The starting design is a 91-residue helical minibinder against a DUF2948 domain-containing protein from Pelagibacter. All structures and binding effects described here come from computation, not experiment.

Target sequence: MENRFLSKIISRDIEGLNLISACCHNAKVKIKNIKYLKNNHILLILLKRPKNEKNAKNQYIESICKFEFIDGVKSKNINQKDKELLINLVTIDIYKKEKNFEISLIFSDNAYITLTTEVIEATLEDKIND

Starting design: MEDFESDSSSSSSEEDEELERRIEIKTIFNKYLFLFLQDLEDKRENGEELTKKEFQGTLKEFDEFMKDDEEFRKKFRNVQNKAFNLYKKAA

Folding the sequences together gives this model.
């Protein structure tokens, strides 16, 4: 039995990805916590997302967002050398191309990370610890 | 693997305007979905039961903003329905 309504979301379609995107609205992300495991085709993001609970304004939940089957990752306007830089994830957008999908992680200040994949498989899971 | 490829490609001013418009729309989509999810969690914590009709209600401001974009409204409702199904499983 799950303790929170949306503590773990597994998405294999555009609607599920849009739901994950909404949960991550204005999530805080440090550059060092974005990891591309190229050999495993996985991109991982440790993020602090706003709590959805009524009495939890200005409180955050640490969550892991995982994208699988990733064939490529590109960034724009991100200083990857500044590992402690805290950026805001504004939205996650997805665009269907002829053979694959592009998943755009859109951050504040016109910063982007674009993922290329043939299938949608993403997971957002809240960490239990505080 | 620490580094990603940096994309240095240039874009035209028309492509930039299109991208900015798309980001603005998606940001609004995200904001209202987040507010909707807060309402769902609040009702769940209070033990309130939601019917599908109540669940399909929309914020008045969002409706006015999107009144002429039926496909966008349909996409929004589809995500609301997915959230509702997860809500029922958790209840």
């Amino acid at each position: 039995m799950e303790n929170r309504f949306l503590s773990k979301i597994i998405s294999r379609d555009i609607e599920g990805l849009n739901l994950i995107s909404a949960c991550c609205h204005n999530a805080k992300v440090k550059i060092k916590n974005i990891k591309y495991l190229k050999n495993n085709h996985i991109l991982l993001i440790l993020l602090k997302r706003p709590k959805n609970e009524k009495n939890a304004k200005n409180q955050y939940i640490e969550s892991i967002c995982k994208f699988e089957f990733i064939d490529g990752v590109k960034s724009k306007n991100i200083n990857q050398k500044d590992k402690e830089l805290l950026i805001n994830l504004v939205t996650i957008d997805i665009y269907k191309k002829e053979k694959n999908f592009e998943i755009s992680l859109i951050f504040s200040d016109n910063a982007y990370i674009t993922l290329t994949t043939e299938v949608i498989e993403a997971t957002l899971e809240d960490k239990i610890n505080d | 693997m620490e580094d990603f490829e940096s994309d240095s490609s240039s874009s035209s001013s028309e492509e930039d305007e299109e991208l900015e418009r798309r980001i603005e729309i998606k940001t609004i989509f995200n904001k209202y979905l987040f507010l909707f999810l807060q309402d769902l969690e609040d009702k769940r914590e209070n033990g309130e039961e939601l019917t599908k009709k109540e669940f399909q209600g929309t914020l008045k401001e969002f409706d006015e903003f999107m009144k002429d974009d039926e496909e966008f409204r349909k996409k929004f409702r589809n995500v609301q329905n997915k959230a509702f199904n997860l809500y029922k499983k958790a209840a």

The binder's long second helix lies across the target, running from a strand surface around target Thr91 and Tyr112, over helical Ser21 and Ala22, to loops bearing Phe5 and Asn52. Helix 4 sits alongside, covering target Glu15, Leu19 and Leu6. Helix 1 reaches a separate patch around target Ser75. Each round applies its swaps to the best design so far, called the parent sequence.

## Round 1

The swaps are p.Leu33Asn, p.Leu37Phe, p.Glu41Asp and p.Asp42Glu. Binder Leu33 touches target Ala22, Leu37 meets target Leu6 and Leu19, Glu41 lies against target Phe5, Asn52 and Glu53, and Asp42 against target Lys54.

According to the prediction, these swaps make the binder worse at holding the target, and they are dropped. Phe37 reaches further and Glu42 gains a salt bridge, but Asp41 keeps only its like-charged neighbour, and contacts with the target's strands loosen. The bulky ring may displace the helix.

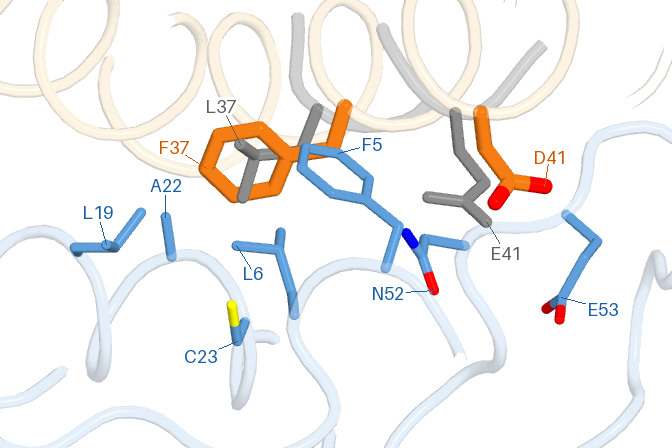
Swaps p.Leu37Phe and p.Glu41Asp, with old side chains gray, new ones orange, and target residues including Leu6, Leu19 and Glu53 blue. The close-ups each come from a single predicted structure, whose polar contacts are dashed; the text goes by what most predictions agree on, which may be fewer bonds.

## Round 2

This round pairs p.Asn30Asp with p.Gln56Glu. Binder Asn30, midway along helix 2, hydrogen-bonds to target Ser21 and Thr91 and the backbone of Ser21 and Val90. Binder Gln56 has no lasting contact.

Predicted affinity following the pair turns out higher, and both swaps are kept. Asp30 gives up the backbone bonds but retains those to target Ser21 and Thr91, whose hydroxyls probably suit a carboxylate. Glu56 stays off the interface, making Asp30 the likelier, though unproven, cause.

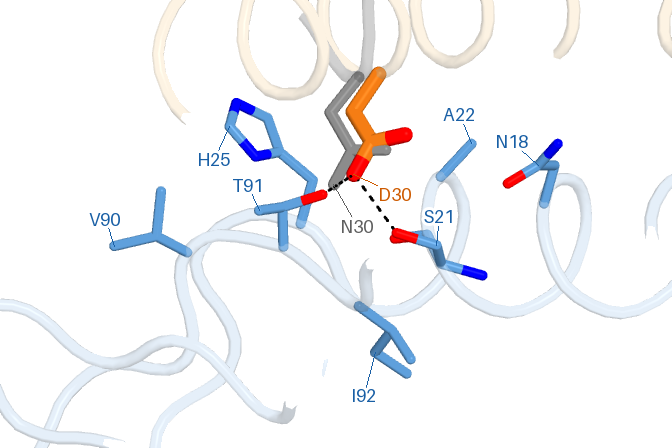
The p.Asn30Asp site among target Ser21, Ala22, His25 and Thr91.

## Round 3

Next come p.Ile23Pro, p.Leu37Arg and p.Ala83Met. Binder Ile23 rests on target Ile106 and Tyr112, Leu37 on target Leu6 and Leu19, and Ala83 grazes target Phe5 and Leu19.

If the binder takes on these swaps, its engagement will likely be severely impaired, so the parent sequence stands. No reliable bound arrangement emerges. Proline could disrupt helix 2, while arginine would bring charge into a hydrophobic patch.

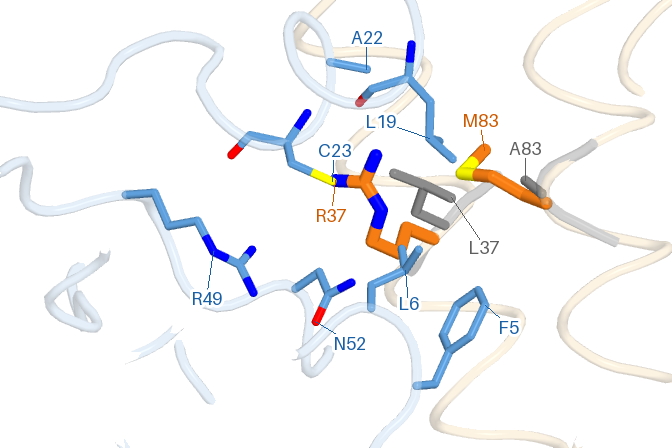
Swaps p.Leu37Arg and p.Ala83Met, overlaid on the parent's pose near target Phe5, Leu6 and Leu19.

## Round 4

The set is p.Phe4Gln, p.Asp7Thr, p.Ser9Asp and p.Arg44Ser. Binder Phe4 nestles among target residues including Tyr36, Val73 and Ile113, Asp7 pairs backbones with target Ser75, and Ser9 brushes target Lys76. Binder Arg44 touches target Phe5 and bonds to the Asn3 backbone.

Checked in silico, the set looks like a wash and is not kept. None of the new residues holds a contact, which suggests that helix 1 contributes little despite its snug appearance.

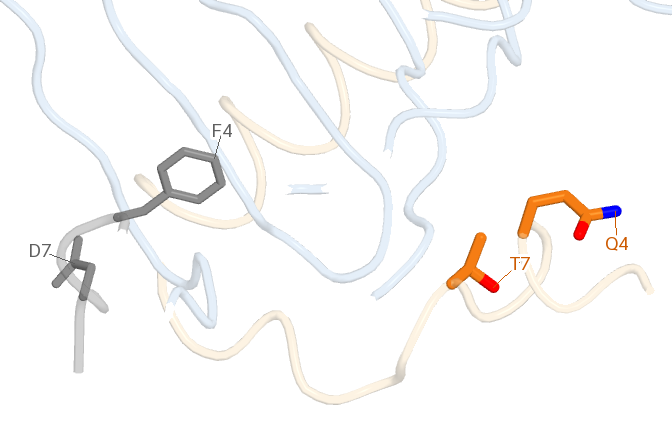
Swaps p.Phe4Gln and p.Asp7Thr, with the old binder overlaid on the new pose and no target residue near enough to draw.

## Round 5

Here the swaps are p.Phe29Gln, p.Phe34Val, p.Leu40Phe and p.Tyr87Ser. Binder Phe29 covers target Asn18, Phe34 lies on target Pro50 and Asn52, and binder Leu40 and Tyr87 both meet target Phe5.

Against the target, this form is predicted to perform far worse than the parent sequence, and it is discarded. Gln29 and Val34 hardly reach the surface, although Phe40 and Ser87 still touch target Phe5. Lost aromatic packing is a plausible cause.

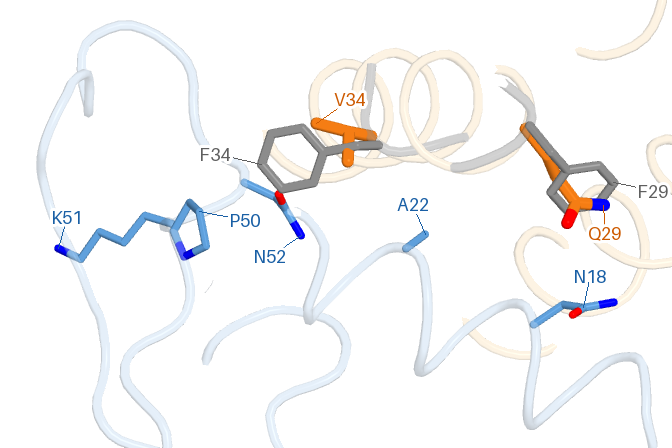
Swaps p.Phe34Val and p.Phe29Gln beside target Asn18, Pro50 and Asn52.

## Round 6

This round combines p.Lys26Leu, p.Thr27Ala and p.Val79Thr. Binder Lys26 hydrogen-bonds to target Ser21, Thr91 and the Ile92 backbone. Binder Thr27 touches target Val90, and Val79 meets target Glu15, Asn18 and Leu19.

According to the prediction, the trio makes the binder better at holding the target, and it carries forward. Leu26 lies against target Thr91 and Asp93, Ala27 makes only glancing contact, and Thr79 adds a hydrogen bond to target Asn18. That bond may help, as may avoiding the cost of partly burying a lysine.

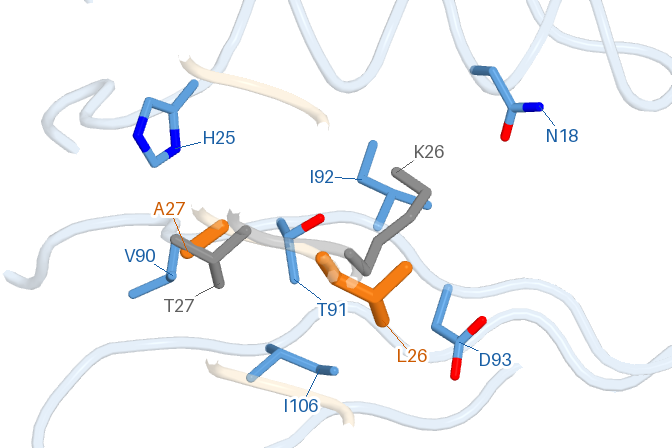
Swaps p.Lys26Leu and p.Thr27Ala facing target Val90, Thr91 and Asp93.

## Round 7

The swaps are p.Phe4Glu, p.Lys31Glu and p.Asn85Asp. Binder Phe4 occupies the patch around target Tyr36, Lys31 skims target His25, and Asn85 has no stable partner.

Computed affinity following these swaps turns out essentially unchanged, and the parent sequence stays. Glu31 and Asp85 add no contacts, while Glu4 leaves its patch and the nearby backbone bonds disappear. Again, that region seems dispensable.

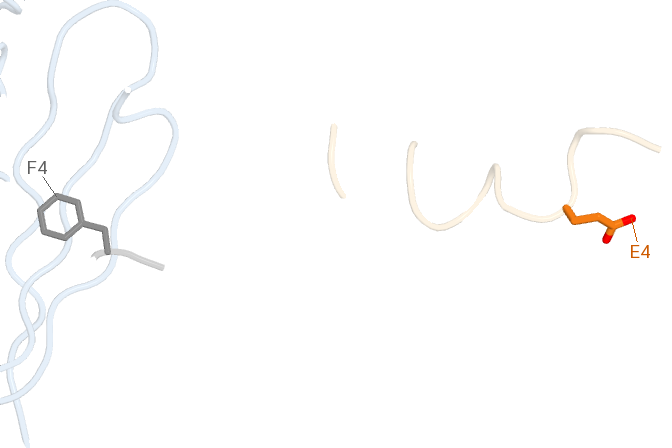
The p.Phe4Glu site, with the old binder superimposed on the new pose and no target residue within drawing range.

## Round 8

This round tries p.Phe4Pro with p.Asp42Glu. Binder Phe4 sits in the same patch, and Asp42 forms a salt bridge with target Lys54.

If the binder takes on both, its engagement will likely be preserved; neither is adopted here. Pro4 makes no lasting contact, consistent with the earlier replacements. Glu42 keeps the salt bridge, so either acid appears to serve.

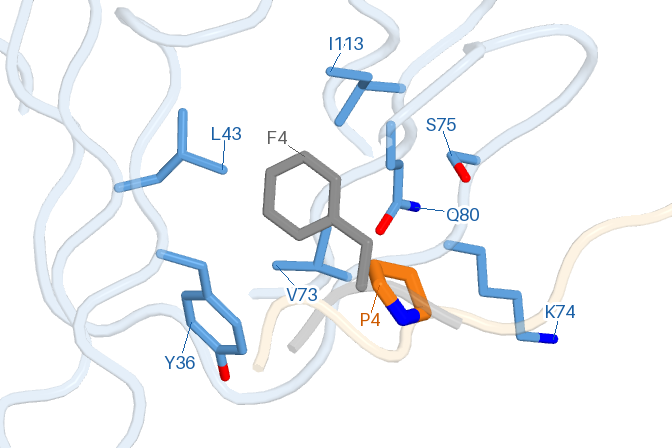
The p.Phe4Pro site with target Tyr36, Val73, Ser75 and Ile113.

## Round 9

The pair is p.Leu40Phe and p.Ala90Gly. Binder Leu40 presses against target Phe5, which binder Ala90 only just reaches.

Checked in silico, this looks like a binder downgrade and is set aside. Phe40 still meets target Phe5, Gly90 does not, and binder Leu19 loses target Tyr112. The local contacts explain little, though the larger ring may fit less well and glycine may fray helix 4.

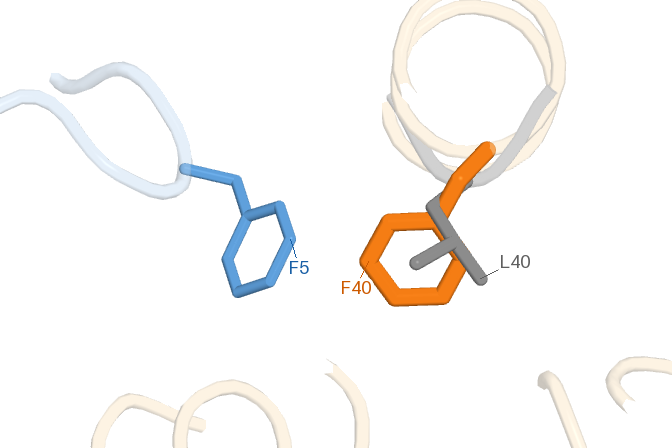
The p.Leu40Phe swap next to target Phe5.

## Round 10

The swaps are p.Ser11Leu and p.Ala83Val. Binder Ser11 has no regular contact, while Ala83 in helix 4 touches target Leu19.

Against the target, the modelled variant performs on a par with the parent sequence, which is retained. Leu11 merely grazes target Lys76, and Val83 keeps alanine's partner. There seems to be room for valine but little reward.

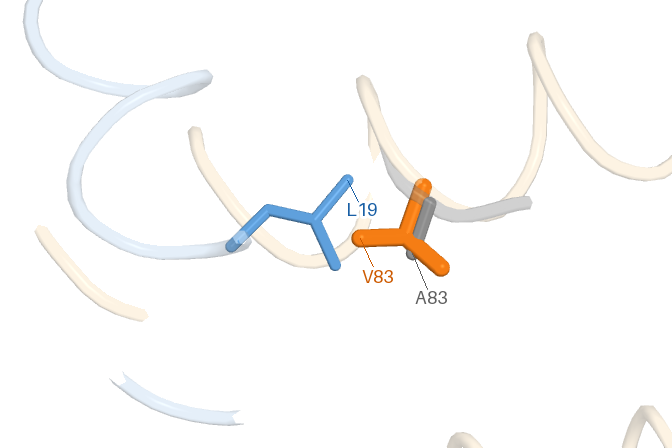
The p.Ala83Val swap against target Leu19.

## Round 11

This round brings p.Phe34Leu, p.Thr79Arg and p.Tyr87Trp. Binder Phe34 covers target Pro50 and Asn52, Thr79 bonds to target Asn18 and touches target Leu19, and Tyr87 meets target Phe5.

According to the prediction, the binder becomes worse at holding the target, so none is kept. Leu34 contacts target Ala22 instead of the loop, Arg79 loses the hydrogen bond, and Trp87 stays on target Phe5. New contacts elsewhere apparently fail to offset those losses.

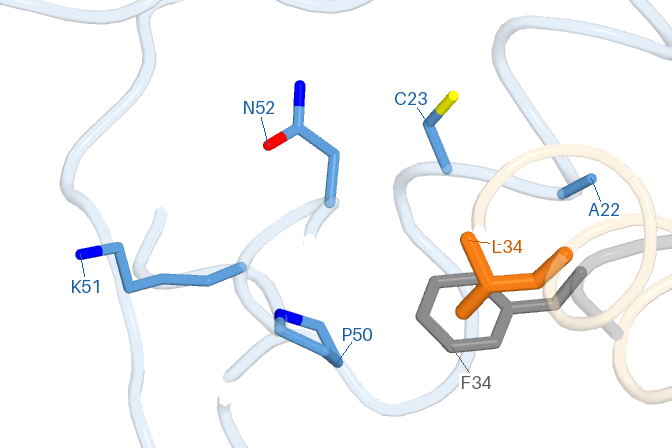
The p.Phe34Leu swap near target Ala22, Pro50 and Asn52.

## Round 12

The set is p.Ser12Ala, p.Leu37Val, p.Leu50Met and p.Lys82Tyr. Binder Ser12 and Leu50 are off the interface, and Leu37 touches target Leu6 and Leu19. Binder Lys82 forms a salt bridge with target Asp13 and lies over target Glu15 and Gly16.

Modelled affinity following these swaps turns out higher, and all four enter the parent sequence. Tyr82 trades the salt bridge for contact with target Leu19, Val37 sits against target Leu6 and Asn52, and binder Phe34 gains target Cys23. A ring over glycine and a smaller residue at 37 may together allow a closer fit.

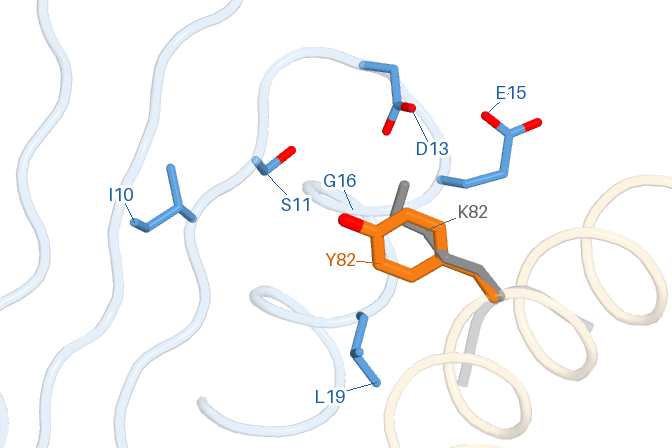
The p.Lys82Tyr swap over target Asp13, Glu15, Gly16 and Leu19.

## Round 13

The swaps are p.Arg22His, p.Asp30Trp, p.Glu45Arg and p.Tyr87His. Binder Arg22 pairs with target Asp93, Asp30 bonds to target Ser21 and Thr91, Glu45 sits near target Glu53, and Tyr87 touches target Phe5.

If the binder takes these on, its engagement will likely be greatly impaired, and they are rejected. The binder cannot be placed with confidence. Tryptophan probably overfills the polar site at 30, and histidine is unlikely to maintain arginine's salt bridge.

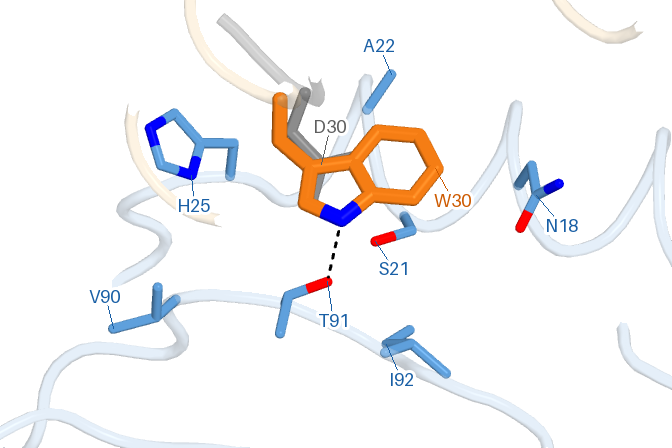
The p.Asp30Trp site with target Ser21, His25 and Thr91.

## Round 14

This round combines p.Arg22Glu, p.Lys31Gly and p.Phe34His. Binder Arg22 bridges to target Asp93, Lys31 brushes target His25, and Phe34 contacts target Ala22, Cys23, Pro50 and Asn52.

Checked in silico, this looks like a major downgrade and goes no further. With no dependable complex to inspect, the reasons are conjectural: Glu22 would face another acid, glycine could weaken the helix, and histidine is more polar than the ring it replaces.

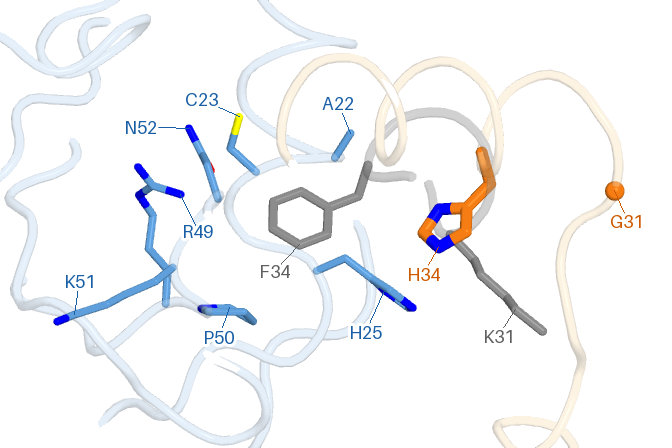
Swaps p.Phe34His and p.Lys31Gly, overlaid on the parent's pose near target Ala22, His25 and Pro50.

## Round 15

The swaps are p.Phe4Pro, p.Leu33Val, p.Glu41Asn and p.Ala83Val. Binder Phe4 lies by target Tyr36, Leu33 on target Ala22, Glu41 against target Asn52 and Glu53, and Ala83 on target Leu19.

Against the target, this form is predicted to perform better than the parent sequence and replaces it. Pro4 lets go, both valines keep the existing partners, and Asn41 retains target Asn52 without the charge conflict with Glu53. Since Pro4 and Val83 appeared in neutral rounds, relieved repulsion or the smaller residue at 33 is the likelier explanation.

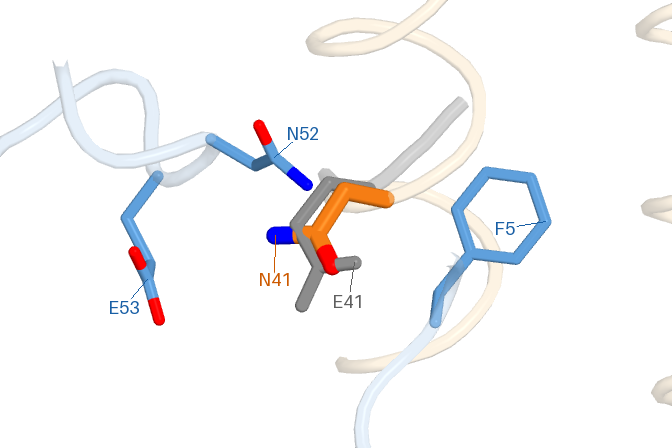
The p.Glu41Asn swap beside target Phe5, Asn52 and Glu53.

## Round 16

The pair is p.Ser11Leu and p.Glu61Asp. Neither binder Ser11 in helix 2 nor Glu61 in helix 3 consistently touches the target.

Predicted affinity following the pair turns out about the same, and the parent sequence stands. Binder Asn41 slips off target Asn52, but both new residues remain outside the interface, presumably why they matter little.

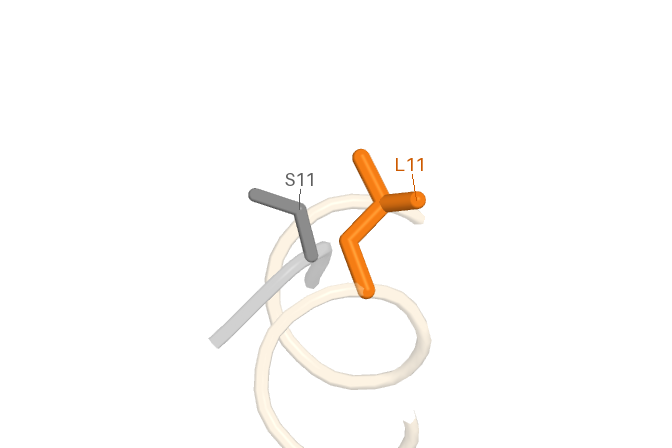
The p.Ser11Leu swap, with no target residue close enough to show.

## Round 17

The set is p.Ile23Thr, p.Asp30Glu, p.Glu45Arg and p.Leu86Phe. Binder Ile23 rests on target Ile106 and Tyr112, Asp30 bonds to target Ser21 and Thr91, Glu45 neighbours target Glu53, and Leu86 touches target Leu6.

If the binder takes on this set, its engagement will likely be badly impaired, so it is dropped. No trustworthy binding mode results. Threonine may weaken a hydrophobic contact, while the larger residues at 30 and 86 could crowd the interface.

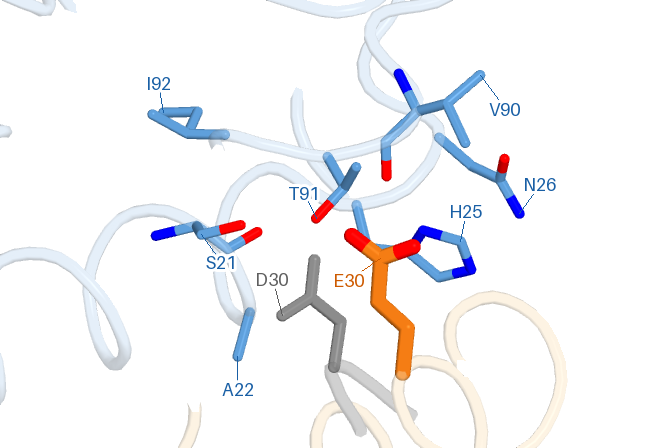
The p.Asp30Glu swap, overlaid on the parent's pose among target Ser21, His25 and Thr91.

## Round 18

The swaps are p.Asp30Glu, p.Val37Leu, p.Asp42Glu and p.Arg44Gln. Binder Asp30 bonds to target Ser21 and Thr91, Val37 meets target Leu6 and Asn52, Asp42 grazes target Lys54, and Arg44 engages target Phe5 and the Asn3 backbone.

According to the prediction, these swaps make the binder worse at holding the target, and they are not kept. Glu30 preserves the hydrogen bonds and Glu42 gains a salt bridge, but Gln44 loses its backbone bond. Leu37 returns to target Leu19, and binder Phe34 loses target Cys23. Longer side chains at 30 and 37 may prop the helix away.

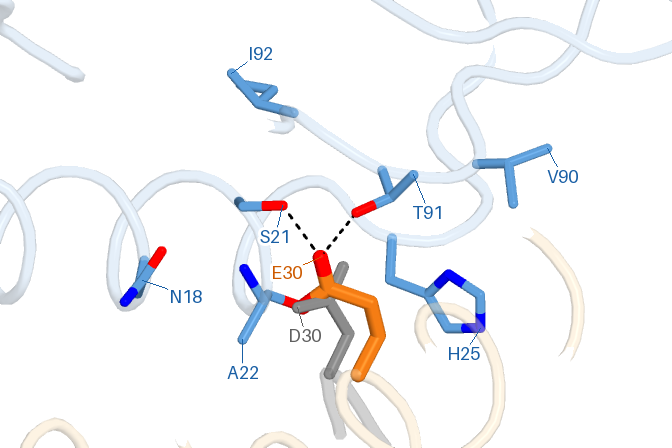
The p.Asp30Glu swap facing target Ser21, Ala22, His25 and Thr91.

## The resulting design

The best design comes from round 15 and is predicted to bind far better than the start. It carries the swaps of rounds 2, 6, 12 and 15.

Final sequence: MEDPESDSSSSASEEDEELERRIEILAIFDKYVFLFVQDLNDKRENGEEMTKKEFEGTLKEFDEFMKDDEEFRKKFRNTQNYVFNLYKKAA

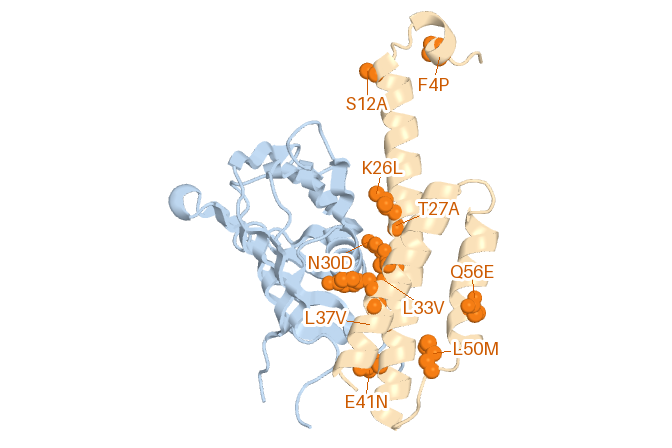
The whole final complex, with the target pale blue, the binder pale orange, and side chains that differ from the start as orange spheres.

## What this target wants

Every round changes several residues, so preferences at single positions are inferences. The predictions favor an interface carried by binder helix 2, centred on a short carboxylate at 30 for target Ser21 and Thr91 and phenylalanine at 34 between the target's helix and its Pro50 loop. Toward the strands, they favor binder Arg22 opposite target Asp93, with aliphatic side chains at 23 and 26. Further along, they favor compact valines at 33 and 37, leucine at 40, and a neutral residue at 41 near target Glu53.

On helix 4, the favored pattern is threonine at 79 for a hydrogen bond to target Asn18, tyrosine at 82 over target Gly16 and Leu19, and tyrosine at 87 against target Phe5. Binder Phe4 and its outlying patch appear unnecessary.

The predictions disfavor designs that enlarge binder positions 30, 37 or 40, replace Arg22, Ile23 or Phe34, or put proline or glycine within the contacting stretch of helix 2. Extra charge pairing at the edge, whether modelled at 42 or merely possible with arginine at 45, does not rescue a design whose central fit is disturbed.